Designing an antibody against a Halomonas HicB family protein

Target, the HicB family protein: MDIDFGGTVEGSDKVLTRFQMNEDTEEGLFQCIEIDVWVPDIDSLSERQRHTKQEALEMLRRAVTTLEQDLGE

Starting antibody Fv, numbered sequentially along each chain: VH: QVQLQQSGTELVMPGASVKMSCKASGYTFTKYDMHWVKQRPGQGLEWIGSIYPRYGKTSHNEKFKGKATLTVDESSSTAYMQLSSLTSEDSAVYFCSRNYGISRAMEYWGQGTSVTVSS VL: DIVLTQSPAILSVSPGERVSFSCRASQNIILFIHWYQQRTNESPRLIIKYSNSLLSGIPSRFSGSGSGTDFTLSINSVESEDIADYYCQQEFTRSLTFGGGTKLELK

Co-folded model of the target and the binder:
Amino acid sequence: MDIDFGGTVEGSDKVLTRFQMNEDTEEGLFQCIEIDVWVPDIDSLSERQRHTKQEALEMLRRAVTTLEQDLGE
Amino acid sequence: QVQLQQSGTELVMPGASVKMSCKASGYTFTKYDMHWVKQRPGQGLEWIGSIYPRYGKTSHNEKFKGKATLTVDESSSTAYMQLSSLTSEDSAVYFCSRNYGISRAMEYWGQGTSVTVSS
Amino acid sequence: DIVLTQSPAILSVSPGERVSFSCRASQNIILFIHWYQQRTNESPRLIIKYSNSLLSGIPSRFSGSGSGTDFTLSINSVESEDIADYYCQQEFTRSLTFGGGTKLELK
């Protein structure tokens, strides 16, 4: 699980960040999740990482709901 | 310290193939994509493609499909690019490069391999 | 593919002057753009990622700005060591592309 930090947009107090999670299937095939989210532009590295995880988690929860509806769960 | 050491200059005939290498050190070779970039004399940079060493998964600029073949040898931490059916348009310096973290910005670069296709 | 158009092709400046490099994308790429410096006979060097995030070890006279389609790299007081070619590169799609480059030279 890795986090990277991007840039800012004029007029916003947010910074673009990336969350990535890579895994292998039981067969050894590569797959990953890559999520770009906006977090508060805070100098603390640990706080930016925490916010990125929180925003990614919230987005993943919405994705789960959407997929379950599409699949008739 | 991350280093990408490329193979030496190639002088080749039209219609031939050439295979160049990029030996990586100072990091976990299988964790990062390796990119290949072309630069003709006096011209700009052109992305050829990338390979993810763990599975040999490749992505190519459409222009280079069929021209460039990307492979790796995990045991030697070495990436390879083979160029086929060479023409004068293939005369260039070819760089290997590695991503910055998980971005597709290219932080580390090899010194380049010069290929000259003589007529 | 996303086309990146850099202008002008050549910038001629005196030491100490401010200079700006333009990169325009053929579509909205948000902040997914990176800047490289390449001195004569050297490999490219990453200087800015995601439009405006300066890499460690890069002098503070370098800065980047822009979002969407129009991006700018700036040097607020050019030094002789800054003489190089400058390239933008996008990662908004997985088919990566570079701009055509801008050459910085001394008058």

None of these antibodies has been made or assayed, so every structure and binding effect is a prediction.

1. Problem: What do heavy Y100W, S103G and R104K do alongside light F32W? Solution: The variant is predicted to bind worse. Originally, heavy Arg104 pairs with target Glu34, and light Phe32 rests against target Leu16 and Asp36. Bulkier tryptophan may fit poorly, but the new complex is too uncertain to tell.

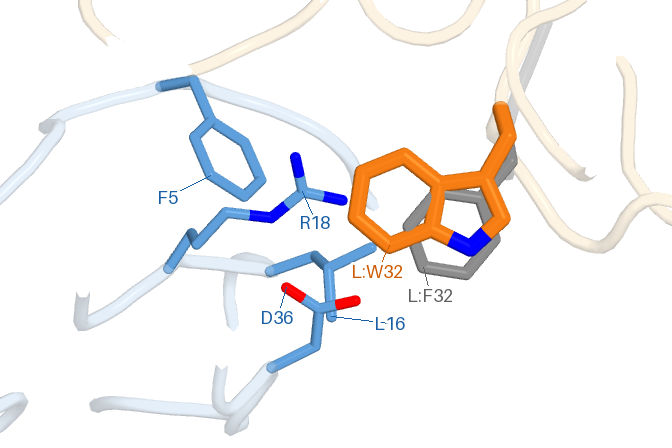
Light F32W near target Leu16, Arg18 and Asp36, with the old side chain gray, the new orange and the target's residues blue. In every panel, a dashed line is a polar contact in that particular model; some don't hold up in repeat predictions, and the text doesn't count them.

2. Problem: How do heavy I102F and S103T fare with light L31I and E91D? Solution: Predicted affinity falls. In the baseline, heavy Ile102 lies across target Asp2, Ile3, Asp4, Arg18 and Gln20, and light Glu91 forms a salt bridge with that arginine. A shorter aspartate might not reach, though no reliable structure emerges.

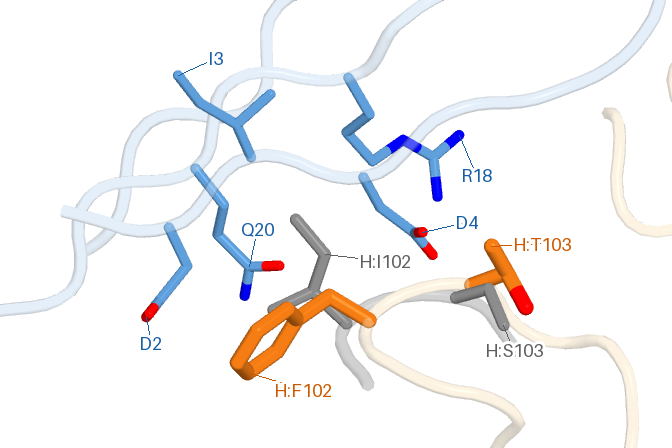
Heavy I102F and S103T near target Asp2, Ile3, Asp4, Arg18 and Gln20.

3. Problem: What follows from heavy I102T and light E91R? Solution: Computed binding goes down. The variant's placement is uncertain, but threonine offers less nonpolar surface than isoleucine, and the light-chain arginine could repel target Arg18, which glutamate attracts.

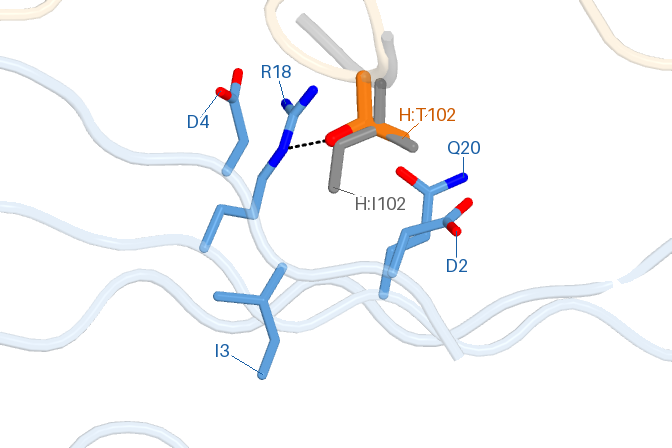
Heavy I102T near target Asp2, Ile3, Asp4, Arg18 and Gln20.

4. Problem: What about heavy I102T and R104T with light L31E and S53D? Solution: This variant is predicted to bind much more weakly, and cannot be placed reliably. It gives up the charge that pairs with target Glu34. It also puts an acid where light Leu31 meets target Val9, Leu16 and Trp38, probably an unwelcoming nonpolar patch.

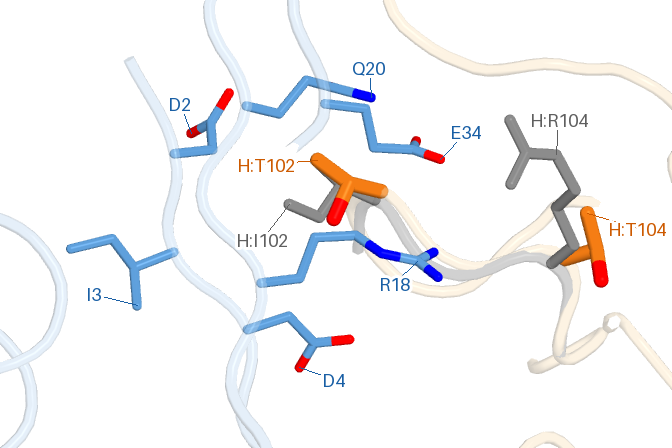
Heavy I102T and R104T, overlaid on the baseline pose, near target Asp4, Arg18 and Glu34.

5. Problem: How does the antibody respond to heavy R54Y and Y55S plus light L31V and E91D? Solution: It is predicted to bind worse. In the baseline, heavy Arg54 and Tyr55 both bond to target Asp24, and the tyrosine also covers target Phe30. Losing that charge and ring could matter, although the new contacts are unresolved.

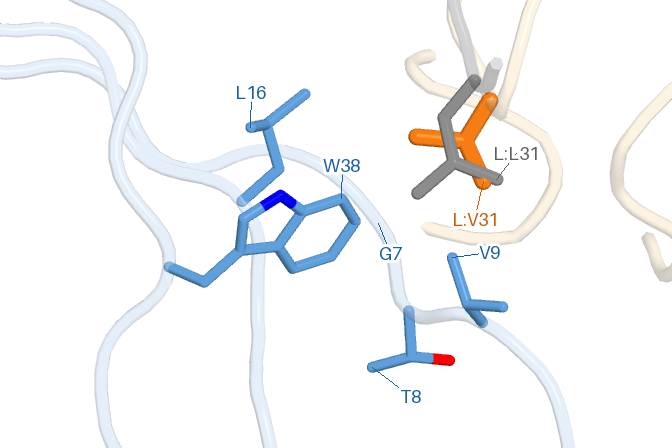
Light L31V near target Val9, Leu16 and Trp38.

6. Problem: What happens with heavy Y52K and light F32Y? Solution: Predicted affinity rises. Heavy Lys52 lies against target Phe30, as the tyrosine does. Light Tyr32 keeps the ring against target Leu16 and Asp36, while its hydroxyl adds a hydrogen bond to the aspartate. That bond plausibly helps, though neither replacement is tried alone. Both enter the baseline.

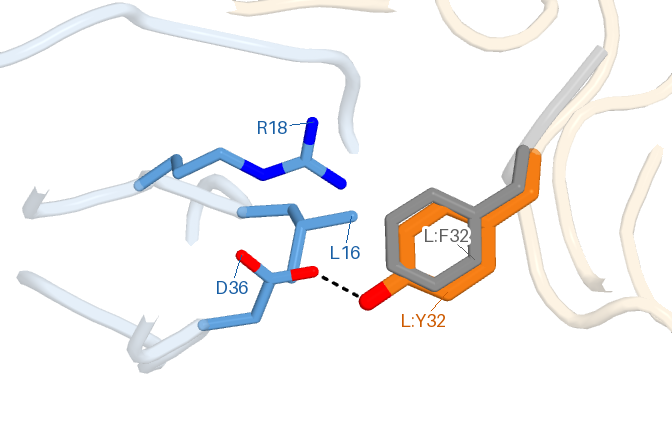
Light F32Y near target Leu16, Arg18 and Asp36.

7. Problem: What does light L31M do by itself? Solution: Computed binding goes down. Methionine touches the same target residues as leucine: Gly7, Thr8, Val9, Leu16 and Trp38. The contacts do not explain the decline; its greater flexibility may carry a cost.

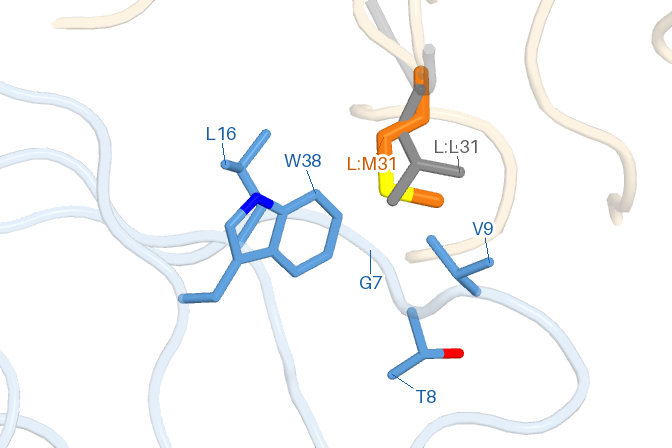
Light L31M near target Gly7, Thr8, Val9, Leu16 and Trp38.

8. Problem: How does heavy Y100K combine with light L31W, S53Q and E91Y? Solution: Predicted affinity falls sharply, and no dependable structure results. Heavy Tyr100 no longer supplies a ring beside target Asp4, and light position 91 cannot form its salt bridge to target Arg18. Tryptophan may also crowd the patch that light Leu31 occupies.

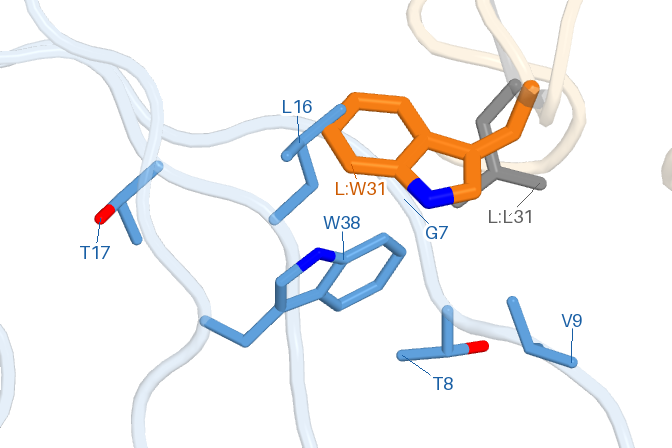
Light L31W, overlaid on the baseline pose, near target Val9, Leu16 and Trp38.

9. Problem: What comes of heavy S103F with light Y32V? Solution: The pair is predicted to bind more weakly. Heavy Phe103 spreads over target Asp4, Phe5, Gly6 and Arg18, where serine makes little contact. Light Val32, however, only grazes target Leu16 and loses the hydrogen bond to target Asp36. That loss may outweigh the added packing.

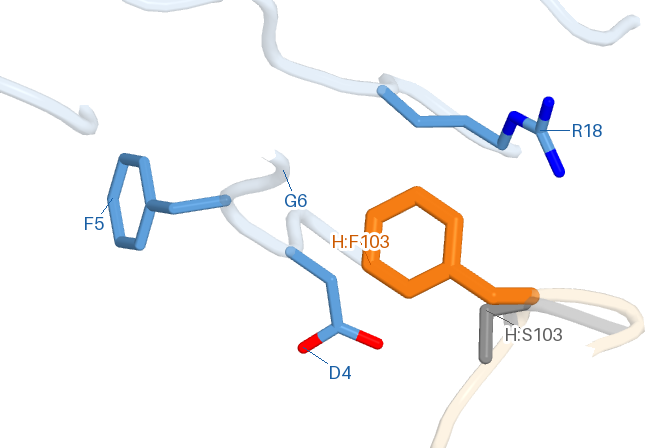
Heavy S103F near target Asp4, Phe5, Gly6 and Arg18.

10. Problem: What is the effect of heavy I102P with light I30Y, E91I and R94K? Solution: Computed binding goes down steeply. In the baseline, heavy Ile102 makes a backbone hydrogen bond to target Arg18, while light Glu91 and Arg94 pair with target Arg18 and Glu34. Proline could distort the loop, and isoleucine cannot replace glutamate's charge, but the new arrangement is uncertain.

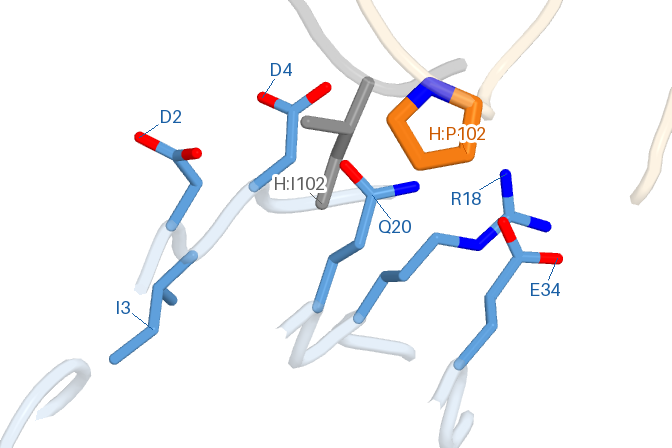
Heavy I102P, overlaid on the baseline pose, near target Asp4, Arg18 and Gln20.

11. Problem: How do heavy S103H and light L31I perform together? Solution: Predicted affinity is essentially unchanged. Histidine sits more fully against target Asp4 and Arg18 than serine, but light Ile31 loses touch with target Val9, and heavy Tyr55 loses its hydrogen bond to target Asp24. Gains and losses may cancel, and the baseline stays.

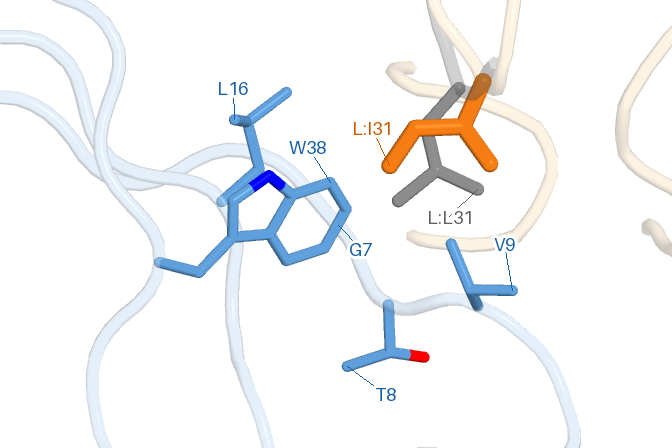
Light L31I near target Val9, Leu16 and Trp38.

12. Problem: What do heavy K57H and G101K bring with light L31I and S53Q? Solution: The variant is predicted to bind more tightly. Heavy Lys101 forms a salt bridge with target Asp4, which glycine only brushes. Light Gln53 reaches further than serine, lying along target Gly6 and Gly7. Light Ile31 again misses target Val9, and heavy position 57 has no stable contact before or after. The charge pairing is a likely contributor, though not isolated, and all these replacements are carried forward.

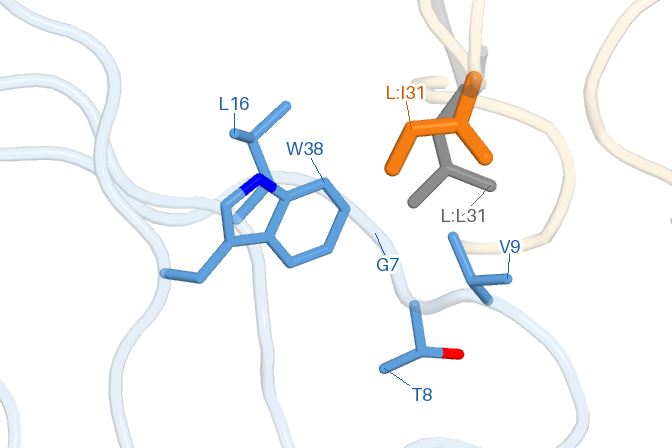
Light L31I beside target Gly7, Thr8, Val9, Leu16 and Trp38.

13. Problem: What does heavy S103H do alone on this baseline? Solution: Computed binding goes up. Serine only skims target Arg18, whereas histidine rests against it and hydrogen-bonds to target Asp4 and the backbone of target Phe5. Light Lys49 lets go of that backbone. These histidine bonds are absent in variant 11, so the benefit probably depends on the surrounding residues. Heavy His103 joins the baseline.

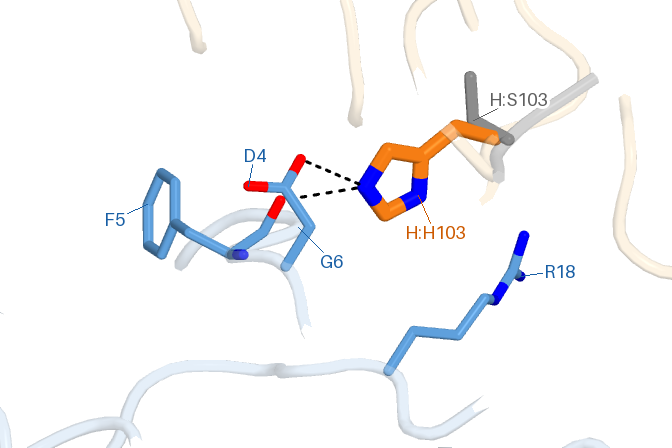
Heavy S103H near target Asp4, Phe5, Gly6 and Arg18.

14. Problem: What if heavy H103T accompanies light Y32F? Solution: The variant is predicted to bind far worse. Threonine hardly reaches target Asp4 and Arg18 and makes none of histidine's hydrogen bonds. Phenylalanine preserves the ring contacts but cannot bond to target Asp36. Both losses probably count.

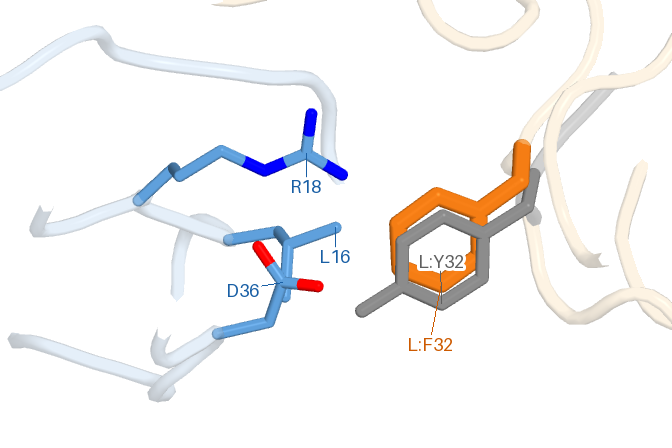
Light Y32F near target Leu16, Arg18 and Asp36.

15. Problem: Where do heavy K52F, H103T and R104Y lead with light Q53A? Solution: Predicted affinity falls a long way. Heavy Phe52 keeps the contact with target Phe30, but histidine's bonds disappear again, and heavy Tyr104 cannot form arginine's salt bridge to target Glu34. Light Ala53 drops glutamine's hydrogen bond to target Thr8. Together this suggests too much polar contact is lost.

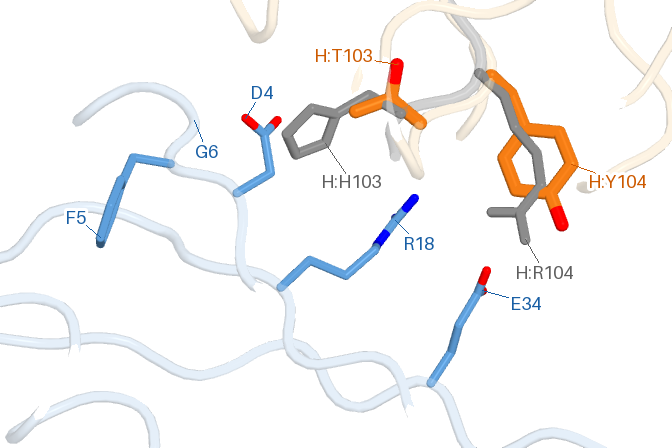
Heavy H103T and R104Y near target Asp4, Phe5, Arg18 and Glu34.

16. Problem: How does heavy H103R fare alone? Solution: It is predicted to bind more weakly. Arginine gains a salt bridge with target Asp4, but loses the bond to the backbone of target Phe5 and brings positive charge close to target Arg18. Largely neutral histidine seems better suited to a site bordered by opposite charges.

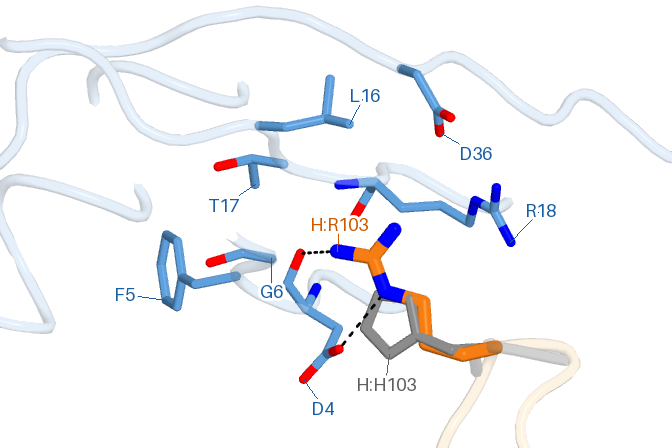
Heavy H103R near target Asp4, Phe5 and Arg18.

17. Problem: What results from heavy K52F, R54H and I102Y with light E91Q? Solution: Computed binding goes down greatly. Heavy Arg54 has no lasting contact to lose by now. Tyrosine may be too large for the site of heavy Ile102, and glutamine lacks the charge that pairs with target Arg18, but without a trustworthy structure these remain guesses.

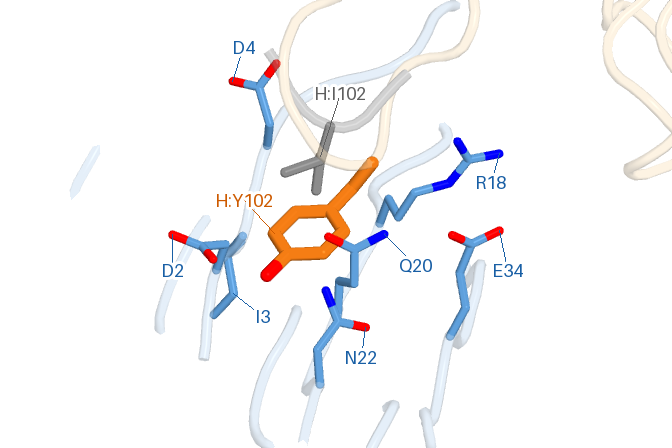
Heavy I102Y, overlaid on the baseline pose, near target Asp2, Asp4, Arg18 and Gln20.

18. Problem: What do heavy Y100R and light I31L, Y32F and Y50F change? Solution: The variant is predicted to bind much worse. Removing the light-chain hydroxyls breaks hydrogen bonds to target Asp36 and Arg18, and light positions 31 and 50 lose contact with target Leu16. Heavy Arg100, like tyrosine, only grazes target Asp4, while heavy Lys101 loses its salt bridge there. The damage is probably shared.

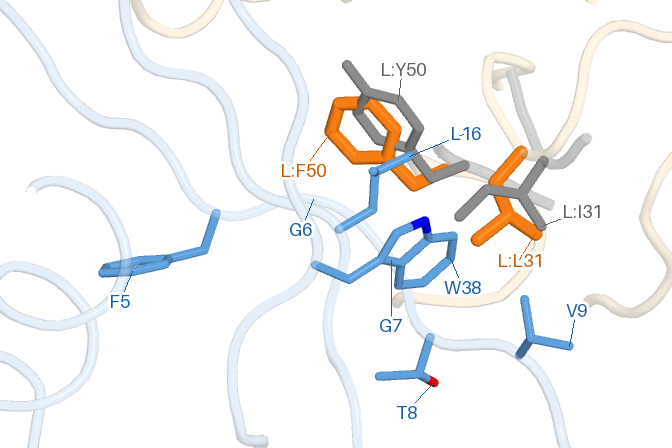
Light I31L and Y50F near target Gly6, Gly7, Val9 and Leu16.

The best design overall is variant 13, carrying heavy Y52K, K57H, G101K and S103H with light L31I, F32Y and S53Q. It is predicted to bind far better than the start, with moderate confidence in its interface.

Its sequence is: VH: QVQLQQSGTELVMPGASVKMSCKASGYTFTKYDMHWVKQRPGQGLEWIGSIKPRYGHTSHNEKFKGKATLTVDESSSTAYMQLSSLTSEDSAVYFCSRNYKIHRAMEYWGQGTSVTVSS VL: DIVLTQSPAILSVSPGERVSFSCRASQNIIIYIHWYQQRTNESPRLIIKYSNQLLSGIPSRFSGSGSGTDFTLSINSVESEDIADYYCQQEFTRSLTFGGGTKLELK

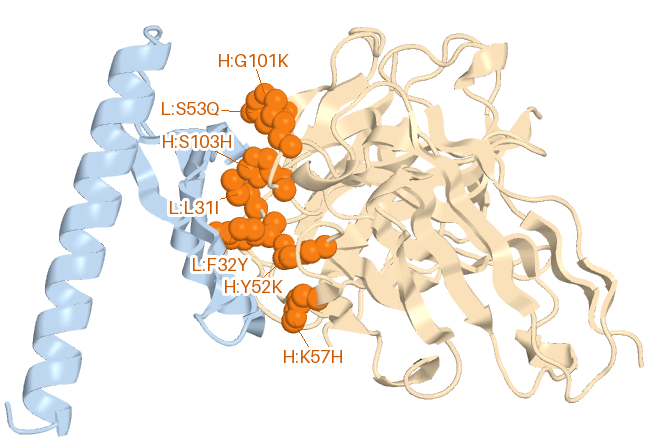
The final complex, with the target pale blue, the antibody pale orange and side chains differing from the start as orange spheres.

The predictions favor a heavy CDR3 loop matched to the target's charged strands: Lys101 pairing with target Asp4, Ile102 lying across the strands, hydrogen-bonding His103 between target Asp4 and Arg18, and Arg104 pairing with target Glu34. Heavy Lys52, Tyr55 and His57 gather around target Phe30. On the light chain, they favor branched, nonpolar isoleucine or leucine at 31, tyrosines at 32 and 50 bonding to target Asp36 and Arg18, polar Asn52 and Gln53 at target Thr8, and acidic Glu91 opposite target Arg18.

They disfavor methionine at light 31 and arginine at heavy 103, each tested alone. Evidence from combined replacements also argues against removing the light-chain tyrosine hydroxyls or replacing heavy Ile102, heavy Arg104 or light Glu91.